Client: A methionine in a glycine-rich patch of loops catches my eye on this target, the MEMO1 family protein MTH_45 from Methanothermobacter thermautotrophicus.

The target sequence is MIRRPAVAGAFYERDPAALRRRIEWCFEHELGPGTLPAVGSMRRIKGVIAPHAGYMYSGPVAAHAYHELVSDGIPGTLVIICPNHTGMGSGVSLMQQGAWETPLGTVEIDSELAEAIVRESGIIDLDETAHLAEHSCEVHVPFIQYFTDNFRIVPVTMWMQGHETAADVGHAVASAIRETGRDAAVIASTDFTHYSPQDIAEATDRRIIDRITAMDDTGMYGVISELNATMCGYGPVAATIIASRILGATECDLLRYATSGDVTGDRSSVVGYAHLS

My starting 69-residue minibinder is MRLRYSLPQDNDASTVRYLARKGLDDEAIERILELRVGERMRVGDFEVRKRLLKTEYGRPIIRVYVFER

In silico complex, binder last:
């Protein structure tokens, strides 16, 4: 099956040349890293966290994630874990085979890694339906396609984001990567606080980010519950922390935080964006 | 019977919102939440079952299966 883009023309430009210019704009923006990255080969990064709003809003912050990932070397496979915004499909859904189309071309699913993940998980279902209209995995793909057409993906959506569920996903991903010997990294897709005044969003997000940089998934759930935080992808982030720790990561750094207010000037109701790796 | 979807039952609020999005009414959802592991129930044209999944790294996970009859 070839999955057609769900949000081309809405979250990012449908025209390939315009999309490339928008991606460059994200990298060169004052809230972005300031430059396009040079492709590296160190291959040290196990996971990144990136926002998934429209490119004009969160793209510069997301570009920090891709600058770091590309500078480290683009892995052969990206496991993209995102929240389920649509309510379609199963509670935790993986698309095991086929390809995704974007304006910049087609990216194949890594079926071997996907099968291994499903074998290692007690709760992940094979389910394409959850992915068809879900933007939060899709928006990350053109950023990588800008630099190469030689990579594959494993998309995972999580509507159910409880800590035990995230642990199952994280352990399954890490075990599968080790079992298959794949050169892979994990992208956790999330925006942070939604629709709060700037000062409140920054304070709430700081508390959550402090737990993430400590690689403290348990503490992150505690803060989210305490503050009634509106972070959309805390399950994906927890799964990524868990997988990264198993794969040997010892550090998680905040590289950029910003809000929609930093982009639009409207600081009375903002969405928080952060890049961590 | 044909499996329509499944989900881990994390907490009641998340489970309620998910099932409501699948079109189940409040009464059906409440009955599903009360269903015990190993029991089954009928909701309209669907059958619901629960299974307990043991894990090495946390509390066991209850998995809810919804089948079309």
């Amino acid at each position: 099956m070839i999955r057609r883009p769900a949000v081309a023309g809405a979250f990012y430009e449908r025209d390939p040349a315009a999309l490339r210019r928008r991606i460059e704009w994200c990298f060169e923006h004052e809230l972005g890293p300031g430059t396009l990255p040079a492709v590296g080969s160190m291959r040290r990064i196990k996971g990144v966290i990136a926002p998934h709003a429209g490119y004009m809003y969160s793209g510069p912050v997301a570009a920090h994630a891709y600058h770091e990932l590309v500078s480290d070397g683009i892995p052969g496979t990206l496991v993209i874990i995102c929240p389920n915004h649509t309510g379609m499909g199963s509670g935790v859904s993986l698309m095991q085979q086929g390809a995704w189309e974007t304006p910049l071309g087609t990216v194949e699913i890594d079926s071997e890694l996907a099968e291994a993940i499903v074998r290692e998980s007690g709760i992940i279902d094979l389910d394409e339906t959850a992915h068809l209209a879900e933007h939060s995995c899709e928006v990350h793909v053109p950023f990588i396609q800008y630099f190469t057409d030689n990579f594959r993906i494993v998309p995972v959506t999580m509507w159910m984001q409880g800590h035990e569920t995230a642990a199952d996903v994280g352990h399954a991903v890490a075990s599968a990567i080790r079992e298959t010997g794949r050169d892979a990294a994990v992208i956790a897709s999330t925006d942070f606080t939604h629709y709060s005044p700037q000062d409140i969003a920054e304070a709430t997000d700081r508390r959550i980010i402090d737990r993430i940089t400590a690689m403290d998934d348990t503490g992150m759930y505690g803060v989210i519950s305490e503050l009634n935080a509106t972070m959309c992808g805390y399950g994906p982030v927890a799964a990524t922390i868990i997988a990264s720790r198993i794969l040997g990561a010892t550090e998680c750094d905040l590289l950029r935080y910003a809000t929609s207010g930093d982009v639009t000037g409207d600081r009375s109701s903002v969405v928080g964006y952060a890049h961590l790796s | 019977m044909r499996l329509r979807y499944s989900l881990p039952q994390d907490n009641d609020a998340s489970t309620v919102r998910y099932l409501a999005r699948k079109g189940l009414d409040d009464e059906a959802i409440e009955r599903i939440l009360e269903l015990r592991v190993g029991e089954r129930m009928r909701v309209g044209d669907f059958e619901v079952r629960k299974r307990l999944l043991k894990t090495e790294y946390g509390r066991p996970i209850i998995r809810v299966y919804v089948f079309e009859r």

Consultant: That is target Met160, which meets the binder's first strand and first helix. Everything I say about structures and binding comes from computational prediction, not measurement.

Client: Binder Arg21, in that helix, hydrogen-bonds to the backbone of target His85 and Thr86, while binder loop residue Tyr57 rests on target His171. True or false: with R21T and Y57N, predicted binding weakens.

Consultant: True, it is predicted to bind less well. No reliable pose emerges. Both shorter side chains may fall short of their partners, but I cannot separate their effects.

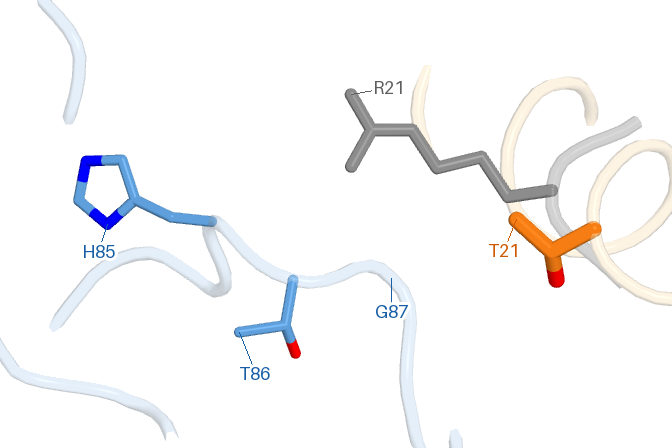
R21T is overlaid on the earlier pose, with the old side chain gray, the new one orange, and target His85, Thr86 and Gly87 blue. Here and below, any dashes link polar atoms that lie close in one sampled model; the text counts only contacts that most of the models share.

Client: Binder loop residue Asp10 touches target Met160 and hydrogen-bonds to Thr165 and the backbone of Gln161 and Gly162. Binder Arg17 grazes target Trp159. Does D10N with R17K improve or worsen binding?

Consultant: It worsens predicted binding, and the placement becomes uncertain. Aspartate may accept those hydrogen bonds better than asparagine, though R17K could contribute.

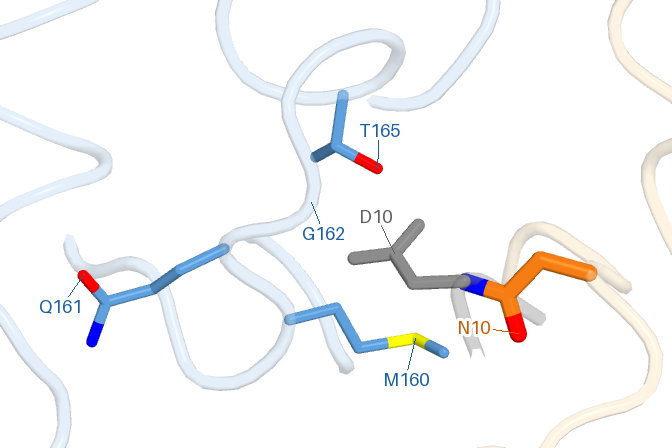
D10N is shown with target Met160, Gln161, Gly162 and Thr165.

Client: Glu56, in a binder loop, has no steady partner. Does E56A cost us anything?

Consultant: No, it brings a large predicted gain and becomes the current lead. Ala56 nestles against Asp168, His171 and Ala172 on a target helix, its backbone hydrogen-bonding to Asp168. A methyl group probably fits where glutamate is too long and is repelled by Asp168.

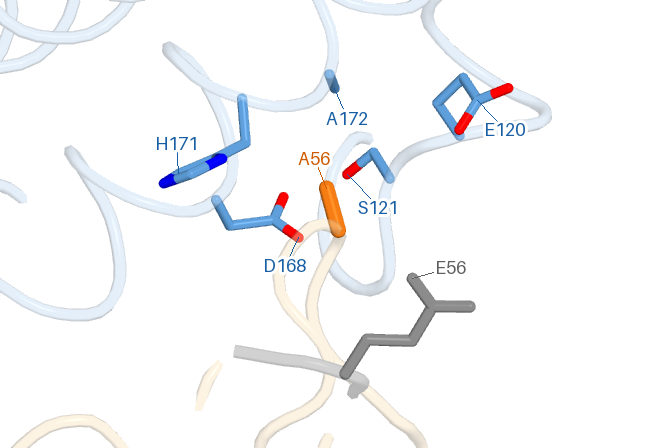
E56A is shown near target Asp168, His171 and Ala172, with the old binder overlaid on the new pose.

Client: Binder helix residue Tyr18 lies against target Ser90, Gly91, Trp159 and Met160, hydrogen-bonding to the Gly89 and Gly91 backbone. Binder Tyr57 now touches target Ala167, Asp168 and His171 and bonds to the Glu164 backbone. Is Y18F with Y57H stronger, weaker or unchanged?

Consultant: Stronger in the model, so both join the current lead. Phe18 keeps the packing without the hydrogen bonds, suggesting the ring is what matters. His57 keeps its neighbours and hydrogen-bonds to Glu164. Either change could account for the gain.

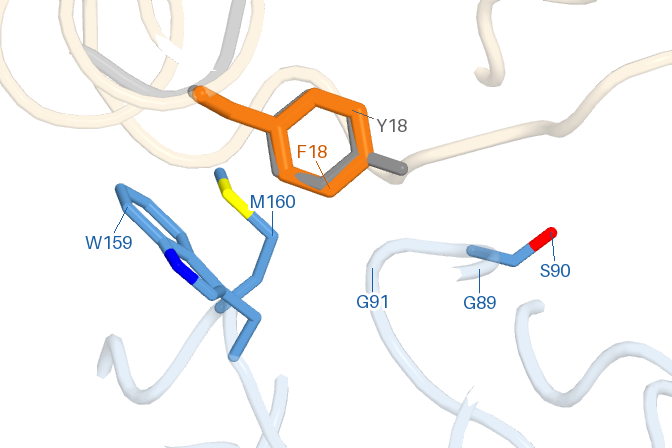
Y18F is shown with target Gly89, Ser90, Gly91, Trp159 and Met160.

Client: Binder strand residue Leu7 leans on target Met160, and binder Asp10 bonds to target Gly162 and Thr165. Would L7G with D10N compromise the hold?

Consultant: Yes, the predicted hold is far weaker, with no dependable pose. Glycine removes a hydrophobic contact and may loosen the strand, but D10N could share the blame.

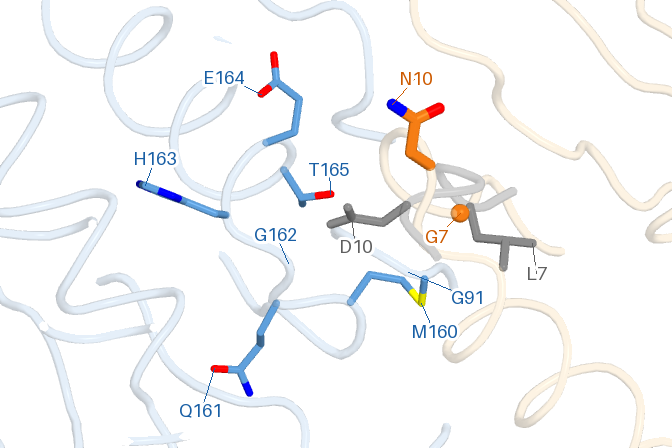
L7G and D10N are overlaid on the earlier pose near target Gly91, Met160, Gly162 and Thr165.

Client: Binder Ala56 sits against target Asp168, His171 and Ala172. True or false: A56L binds less well than the current lead.

Consultant: True, by a large predicted margin. Leu56 leaves those residues and only brushes target Glu120. The space seems too tight for a larger hydrophobic group.

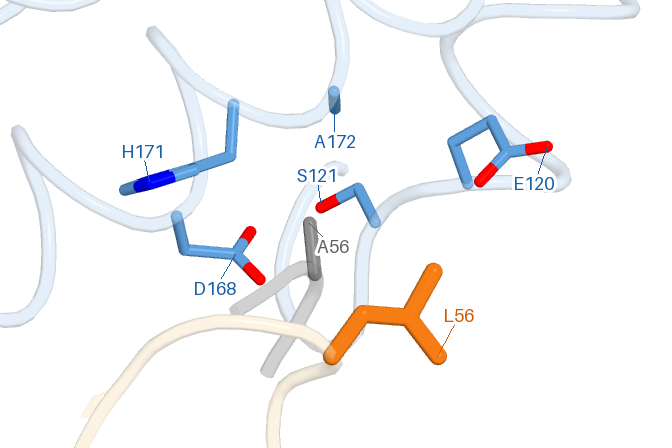
A56L is shown with target Glu120, Asp168, His171 and Ala172.

Client: Binder helix residue Lys22 hydrogen-bonds to the backbone of target Gly87 and Gly89. Does K22L help or hurt?

Consultant: It hurts predicted binding badly, leaving no convincing pose. Lysine's ammonium group suits exposed backbone carbonyls, and leucine probably fails because its side chain cannot donate hydrogen bonds.

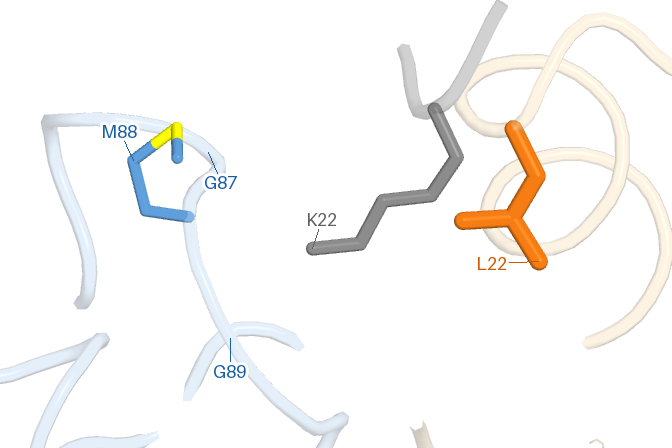
K22L is shown with target Gly87, Met88 and Gly89.

Client: Binder Arg21 bonds to the target's Thr86 backbone and touches Gly87. Is there a cost to R21N?

Consultant: No, predicted binding holds about level, and the current lead keeps arginine. Asn21 bonds to the Gly87 backbone instead, so a shorter donor apparently suffices.

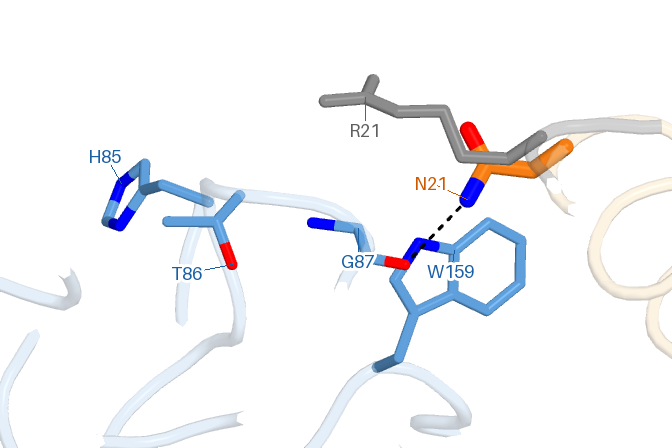
R21N is shown with target His85, Thr86, Gly87 and Trp159.

Client: L7K replaces the binder leucine against target Met160. Which bin: stronger, weaker or no change?

Consultant: A far weaker binder, as modelled, with no trustworthy placement. Lysine probably puts a charge where the methionine favors a nonpolar neighbour. The glycine candidate is also consistent with a need for hydrophobic packing here.

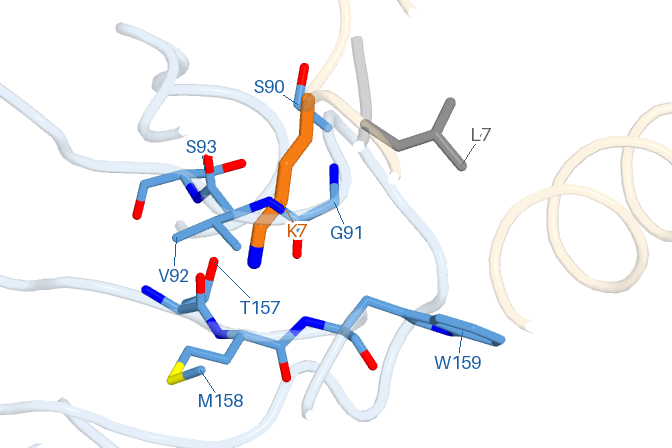
L7K is overlaid on the earlier pose near target Ser90, Gly91, Val92 and Trp159.

Client: Binder His57 bonds to target Glu164 and lies along Ala167, Asp168 and His171. Would H57V loosen the hold?

Consultant: Yes, the expected hold is weaker. Val57 retains only His171, and a new salt bridge from binder Arg59 to target Glu164 does not compensate. Valine likely covers less of the helix than a ring does.

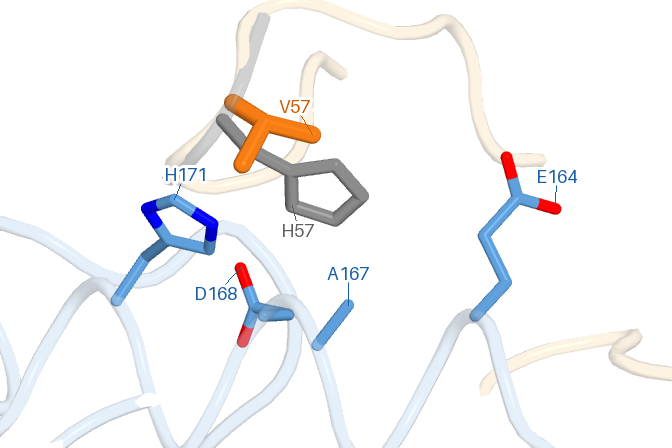
H57V is shown with target Glu164, Ala167, Asp168 and His171.

Client: A56E restores glutamate where the binder's alanine meets target Asp168, His171 and Ala172. True or false: this candidate falls behind the current lead.

Consultant: True, far behind in predicted binding, and its pose is unresolved. Given the leucine result, bulk is a likely cause, perhaps compounded by repulsion from Asp168.

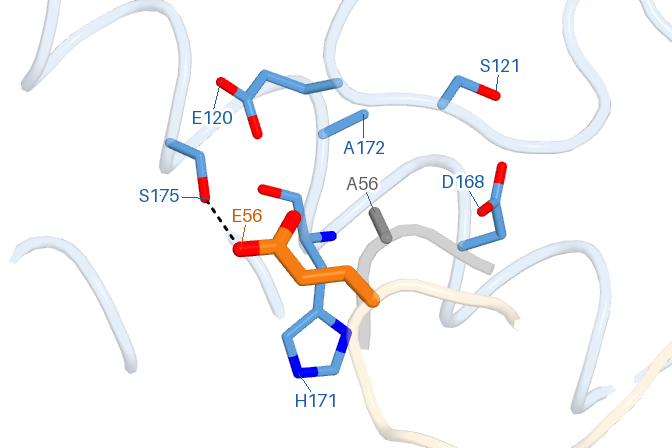
A56E is shown with target Glu120, Asp168, His171 and Ala172.

Client: Binder Asp10 hydrogen-bonds to target Gly162 and Thr165. Does D10R improve or worsen things?

Consultant: It worsens computed binding. Arg10 rests against target Glu164 but loses those bonds, and several contacts from the binder's helix disappear. Accepting hydrogen bonds seems more useful here than complementing a nearby negative charge.

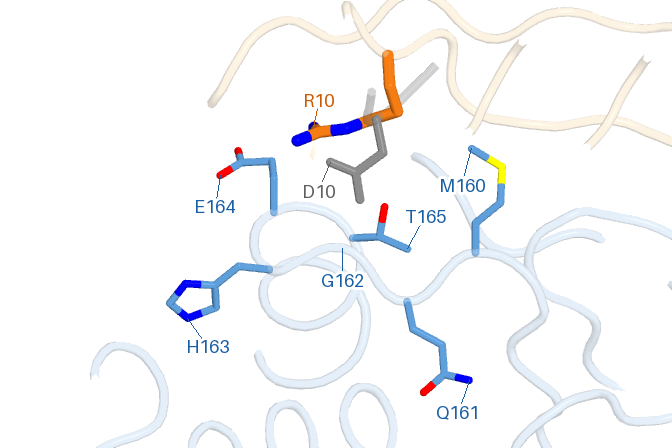
D10R is shown with target Met160, Gly162, Glu164 and Thr165.

Client: Pro8, in the binder's first strand, sits among target Ile123, Met160 and Thr165. Does P8L cost us anything?

Consultant: Yes, a great deal of predicted binding. Leu8 keeps only Ile123, and binder Asp10 loses its bonds to Gly162 and Thr165. Proline's compact, rigid ring probably both fits the surface and positions the following loop.

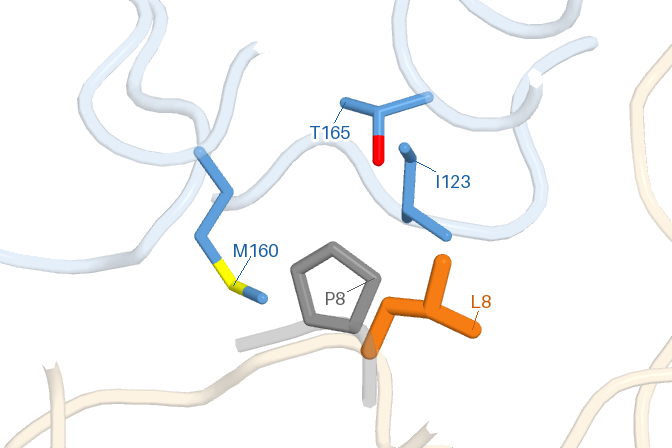
P8L is shown with target Ile123, Met160 and Thr165.

Client: Binder Leu3, on the same strand, only skims target Asp125. How would you sort L3H: stronger, weaker or unchanged?

Consultant: Much weaker by prediction, with no settled pose. That faint contact does not explain the result; an effect on the binder's own fold is possible.

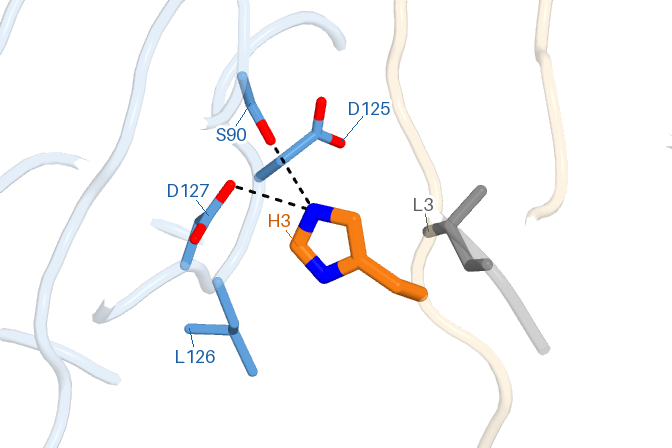
L3H is shown with target Ser90, Asp125, Leu126 and Asp127.

Client: Leu53, on the binder's third strand, just reaches target Gly122. Would L53V compromise the hold?

Consultant: Unlikely; the predicted hold tightens, making this the current lead. Val53 lightly brushes target Gly122 and Ile123, and the contacts offer no clear reason for the gain.

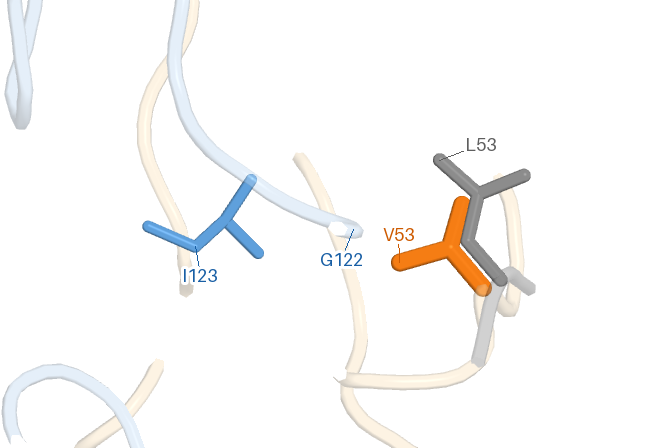
L53V is shown with target Gly122 and Ile123.

Client: Which candidate is best overall?

Consultant: The one carrying Y18F, L53V, E56A and Y57H. It is predicted to bind far better than the start, with a confidently modelled interface.

Its sequence is MRLRYSLPQDNDASTVRFLARKGLDDEAIERILELRVGERMRVGDFEVRKRLVKTAHGRPIIRVYVFER

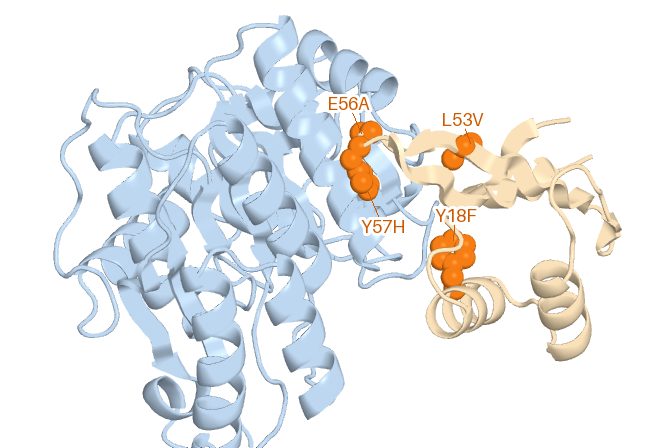
The final complex is shown with the target pale blue, the binder pale orange and the side chains that differ from the start as orange spheres.

Client: So what does this target want from a binder?

Consultant: Around target Met160, the predictions favor nonpolar packing from binder Leu7, Pro8 and an aromatic ring at 18. The target's exposed loop backbone calls for hydrogen-bond partners: an acceptor at binder Asp10, a donor at Lys22, and either arginine or asparagine at 21. Binder Ser6 also pairs with the backbone of target Gly91, though no change tests it.

Against the target helix bearing Asp168 and His171, they favor a small alanine at binder position 56 and a ring such as histidine at 57. At the binder's edges, they prefer Leu3 and Val53, for reasons that remain unclear.

They argue against bulk or negative charge at 56, lysine at 7, arginine at 10, leucine at 8 or 22, and valine at 57.